Biochemist: The target is a Flavobacteriaceae protein of the polyketide cyclase/dehydrase and lipid transport family: MTKLKAPLQLDQKIIINASVEEVWEVFNDQSLLTKWTQDVQNSKFDEKMASPGQLRRNECIVNGKKGTIETRCVDMKGKDRAEFIVERDSFGMTKMLVDMSFASELRKVSDEKTEFSMLSHYTPKNLLLKLMNPFIQKKMGKEVEIMLNGLKNYIEKGETNKLNPMNN

The starting minibinder is: MSFLDLFEFLVEGMSAAQLRDLKASLKLFVSFVKEDDGDGDDTEAFLAFLNGDDDDDDDFFDIEAFEREMTRIIDRALEAAEDED

Structural biologist: All the structures and binding outcomes here are computed, and none has been measured.

Biochemist: Which way does affinity move with the binder swaps F7→L and D21→E?

Structural biologist: Sharply downward, by prediction, so the starting design remains the template. F7, in the first helix, only grazes target L128 and L131. D21, in the second, forms a salt bridge with target K125 and a hydrogen bond to N126. Glutamate's extra length might spoil that arrangement, but the complex cannot be modelled reliably, and either swap could be responsible.

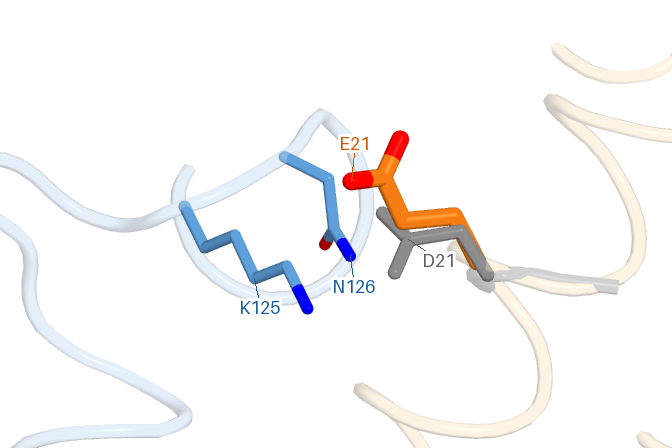
D21→E laid onto the earlier design's pose near target K125 and N126, with the old side chain gray, the new one orange and target residues blue. These views use one predicted model apiece and draw its polar contacts as dashes; the text goes by what most predictions agree on, which may be fewer bonds.

Biochemist: Will L10→I and L22→I let the binder engage the target more strongly?

Structural biologist: Yes, in the prediction, and this becomes the template. In the first helix, I10 keeps leucine's contact with target L127 but loses L131. In the second, I22 lies against target N126 and L128, as leucine does. Both remain hydrophobic, and the contacts don't explain the gain.

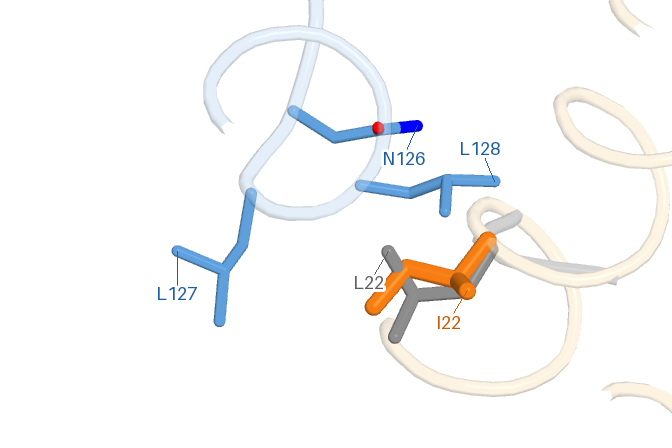
L22→I beside target N126, L127 and L128.

Biochemist: Do S25→E and E35→F impair binding?

Structural biologist: Yes, predicted binding suffers badly, and no dependable pose emerges. The template's S25, in the second helix, hydrogen-bonds to target N126 and nestles against L129, a spot that may be too tight for glutamate. Phenylalanine at loop position 35 also cannot make glutamate's salt bridge with target K65. Either could matter.

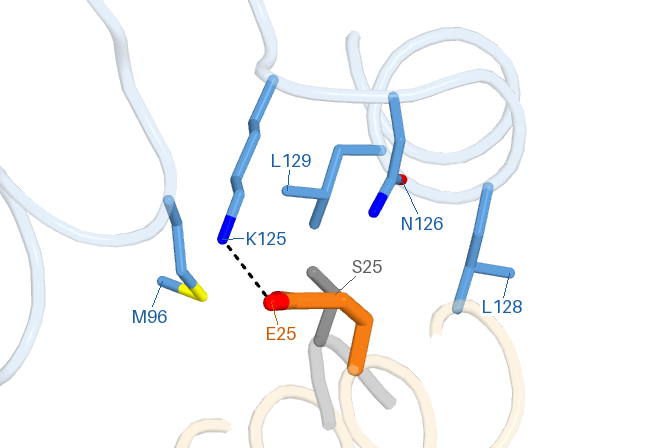
S25→E among target M96, K125, N126, L128 and L129.

Biochemist: Would F29→V with M70→Y make the binder better?

Structural biologist: Probably not; it looks far worse, with no trustworthy placement on the target. F29, in the second helix, rests on target L129, M132 and F135, while M70, in the fourth, just brushes L128. Valine probably underfills F29's hydrophobic patch, though the tyrosine may contribute.

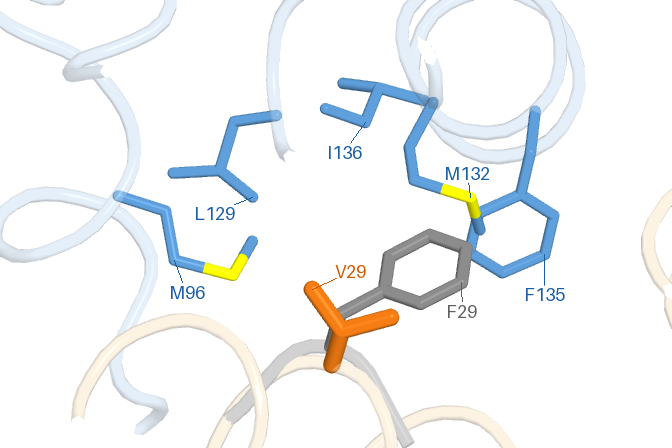
F29→V facing target M96, L129, M132, F135 and I136.

Biochemist: Where does affinity go with L26→Y and D36→Q?

Structural biologist: Downward, as modelled, so the template stays. In the second helix, Y26 has only a glancing contact with target L128, which leucine sits against. In the loop, Q36 gives up aspartate's salt bridge with target K139, instead meeting F91 and making a backbone hydrogen bond with N63. Poorer packing at 26 is one possible cause.

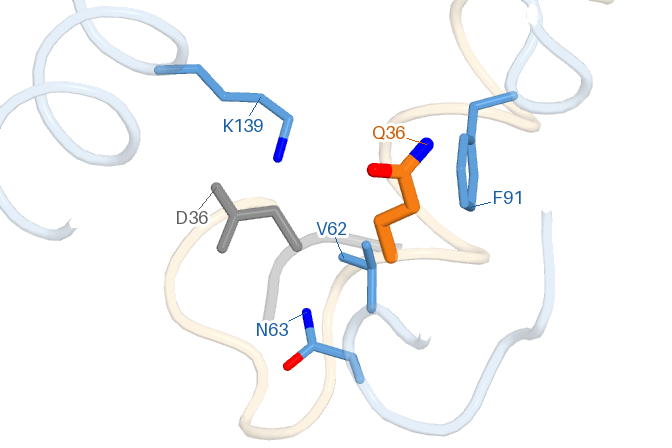
D36→Q near target V62, N63, F91 and K139.

Biochemist: Will L26→F and D36→G strengthen the interaction?

Structural biologist: Yes, it is predicted to be stronger, and both swaps enter the template. F26 holds the contact with target L128 and lacks tyrosine's polar hydroxyl. G36 only skims target N63, losing the K139 salt bridge but also removing a negative charge near target E143. Binder F7 now reaches L128, and binder D42 pairs with K139, but both also happen in the previous design. Better packing or a more flexible loop might explain the difference.

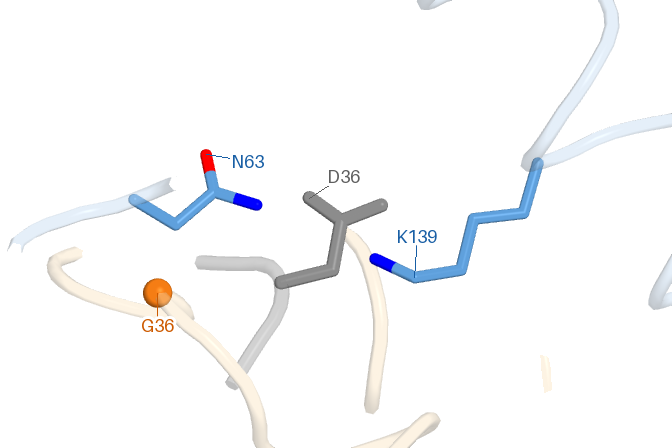
D36→G near target N63 and K139.

Biochemist: Does F61→A impair binding?

Structural biologist: No, it improves predicted binding, and the template now carries it. Neither residue at this loop position touches the target consistently, so the contacts offer no explanation.

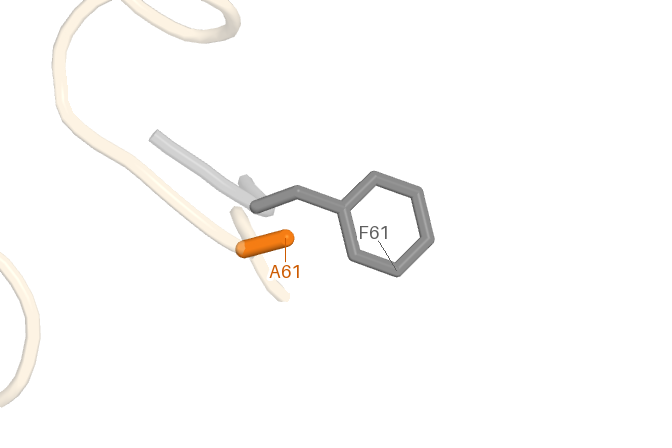
F61→A, with no target residue close enough to be drawn.

Biochemist: Would I10→W and F32→D make a better binder?

Structural biologist: Probably not; the prediction is far worse. W10 keeps target L127 and adds L131. F32, in the second helix, lies among target M93, M96, F135, I136 and K139, whereas D32 offers only a salt bridge to K139. Binder E35 also loses its backbone hydrogen bond with K139, and binder D42 its salt bridge with K142. Putting a charge in place of that ring is the likelier cause, although the swaps come together.

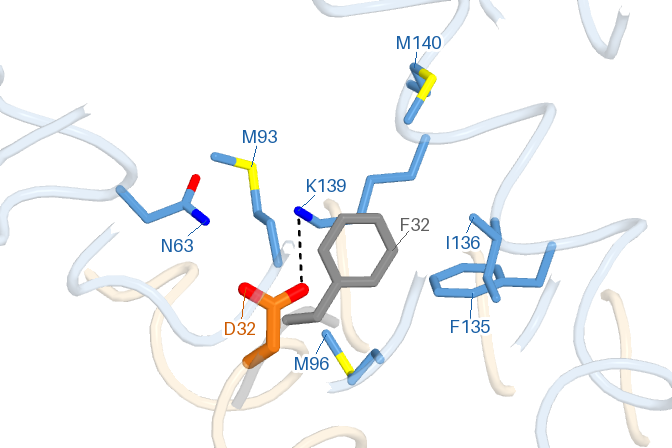
F32→D among target M93, M96, F135, I136 and K139.

Biochemist: Which direction does affinity take with I10→L and G36→S?

Structural biologist: Neither; the computed result stays about level, and the template is kept. L10 meets target L127 just as isoleucine does. Binder S36 and E35 both gain backbone hydrogen bonds with target N63, without evident benefit. Both positions seem to allow some latitude.

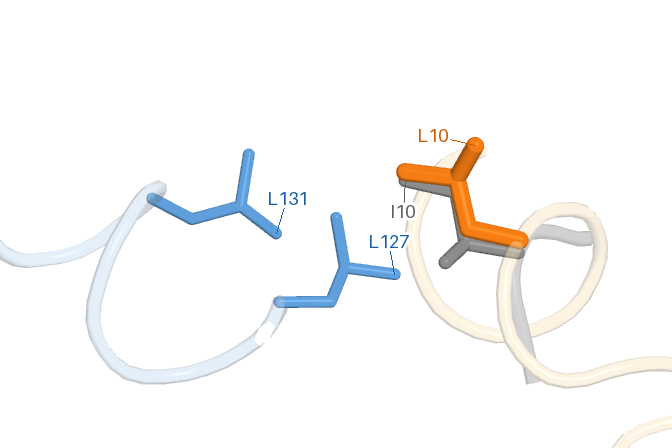
I10→L beside target L127 and L131.

Biochemist: Will F32→L let the binder hold the target more tightly?

Structural biologist: No, the modelled hold is weaker. Leucine retains target M96 but loses M93, F135, I136 and K139. Binder E35 shifts from target K139 to N63 and K65, and binder L28 picks up G92, without making up the loss. This lone swap suggests that hydrophobicity is not enough here, and the ring's size and shape matter.

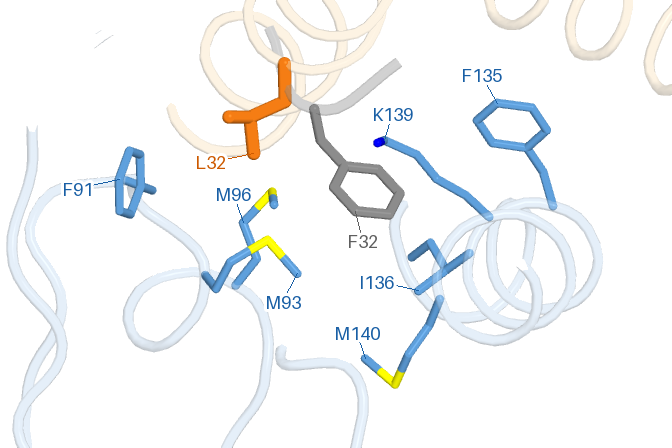
F32→L among target M93, M96, F135, I136 and K139.

Biochemist: Do D21→L and F49→W harm binding?

Structural biologist: Yes, severely in the prediction, which yields no credible arrangement of the complex. Leucine cannot reproduce D21's polar bonds with target K125 and N126. F49, in the third helix, covers target M132, P134 and F135, where tryptophan may be too bulky. Their effects can't be separated.

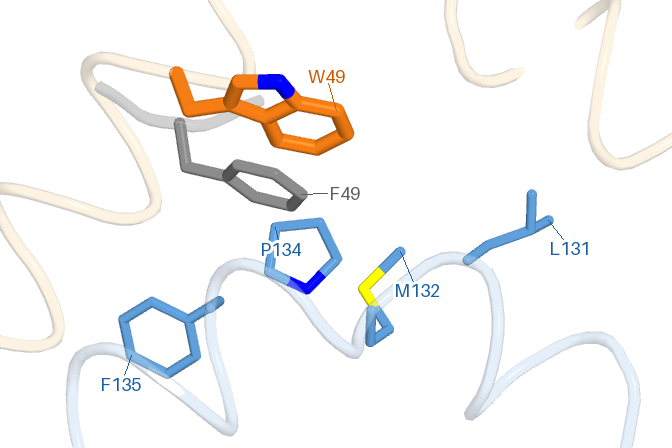
F49→W laid onto the earlier design's pose near target L131, M132, P134 and F135.

Biochemist: Would S25→T and F46→Y improve the binder?

Structural biologist: Probably not; it comes out far worse computationally. T25 preserves serine's hydrogen bond to target N126 and its contact with L129. In the third helix, Y46 keeps target F135 but loses M132, and nearby binder D42 lets go of target K139. That hints that the added hydroxyl fits poorly, though threonine isn't cleared.

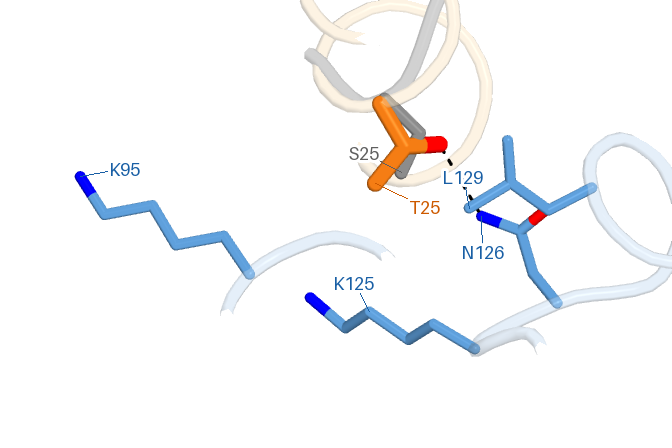
S25→T near target K95, K125, N126 and L129.

Biochemist: How does affinity move with F29→A and F49→M?

Structural biologist: Steeply downward, by prediction, and the binder's position becomes uncertain. In the template, F29 spans target L129, M132, F135 and I136, and F49 meets M132 and F135 too. Tiny alanine and flexible methionine remove both rings, plausibly leaving that hydrophobic surface poorly covered.

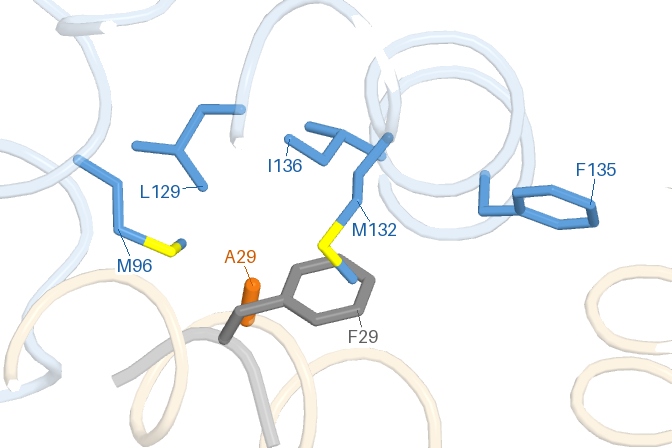
F29→A facing target M96, L129, M132, F135 and I136.

Biochemist: Will F29→I with F46→Y give stronger engagement?

Structural biologist: No, it is predicted to be much weaker, without a reliable docked structure. Both original rings contact target M132 and F135. Branched isoleucine lacks phenylalanine's broad, flat face, but F46→Y already appears in another poor design, so this says little about isoleucine alone.

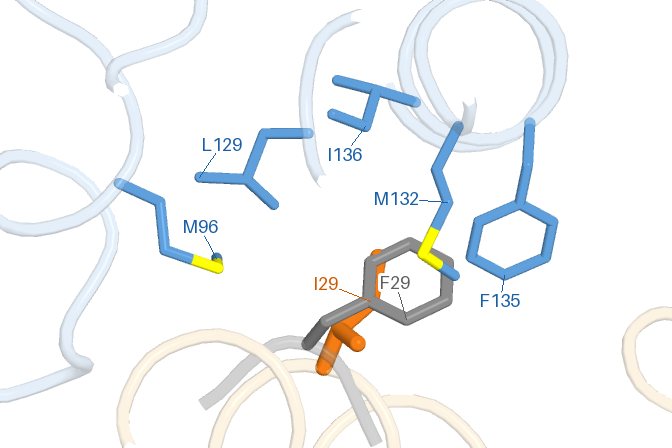
F29→I facing target M96, L129, M132, F135 and I136.

Biochemist: Does F9→R impair binding?

Structural biologist: No, predicted binding is left intact, and the template is unchanged. This first-helix position makes no lasting contact with the target as either residue, which probably explains why it tolerates a charge.

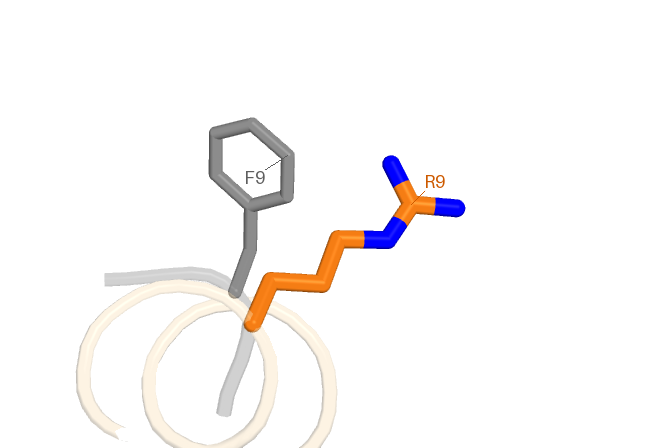
F9→R, with no target residue near enough to be drawn.

Biochemist: Would L28→Y make the binder better?

Structural biologist: Probably not; it looks about the same, so it isn't adopted. In the second helix, tyrosine keeps leucine's contacts with target K95 and M96 and adds G92, while binder F29 gains M96. There seems to be room for a ring, but the extra contact brings no predicted advantage.

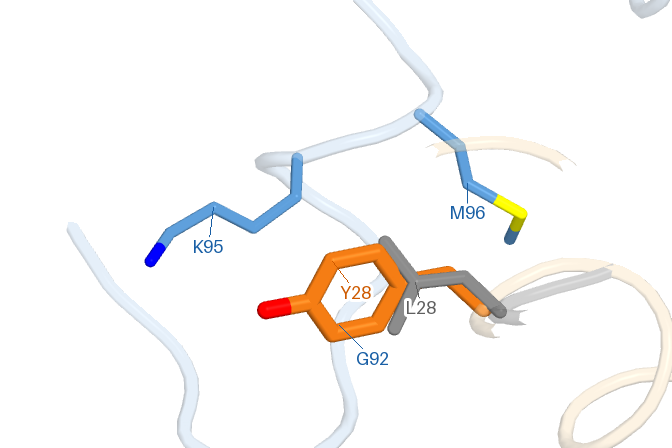
L28→Y beside target G92, K95 and M96.

Biochemist: Which design is best overall?

Structural biologist: The one carrying L10→I, L22→I, L26→F, D36→G and F61→A. Its predicted binding is far better than the starting design's, and its interface is modelled with confidence.

Its sequence is: MSFLDLFEFIVEGMSAAQLRDIKASFKLFVSFVKEGDGDGDDTEAFLAFLNGDDDDDDDFADIEAFEREMTRIIDRALEAAEDED

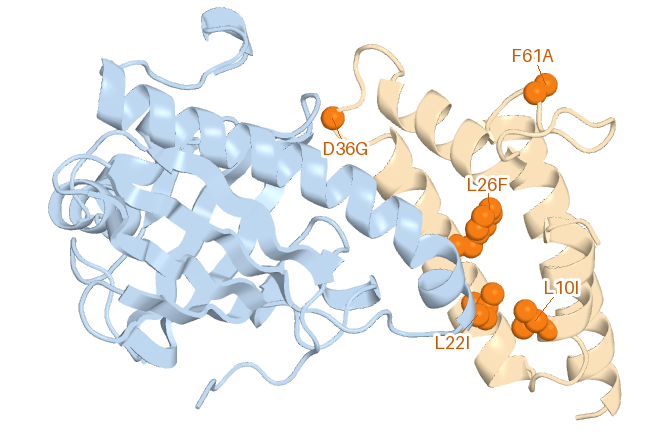
The whole final complex, with the target pale blue, the binder pale orange and side chains that differ from the start shown as orange spheres.

Biochemist: So what does this target want from a binder?

Structural biologist: The predictions favor broad hydrophobic coverage, with phenylalanine at binder positions 29, 32, 46 and 49 surrounding target F135 and reaching M93, M96, L129, M132 and I136. The evidence is clearest for F32, where leucine alone is worse; the others change only alongside a second swap. Nonpolar binder residues also cover target L127 and L128, with isoleucine or leucine at 10, isoleucine at 22 and phenylalanine at 26.

Around that core, the favored design keeps short polar side chains, binder D21 and S25, against target K125 and N126, and the acidic binder D42 against K139 and K142. Small residues suit loop positions 36 and 61, while 9 and 28 allow some variety. The predictions argue against shrinking the core rings or replacing them with a charge and, less certainly, against tyrosine at 26 or 46, tryptophan at 49, and larger side chains at 21 and 25.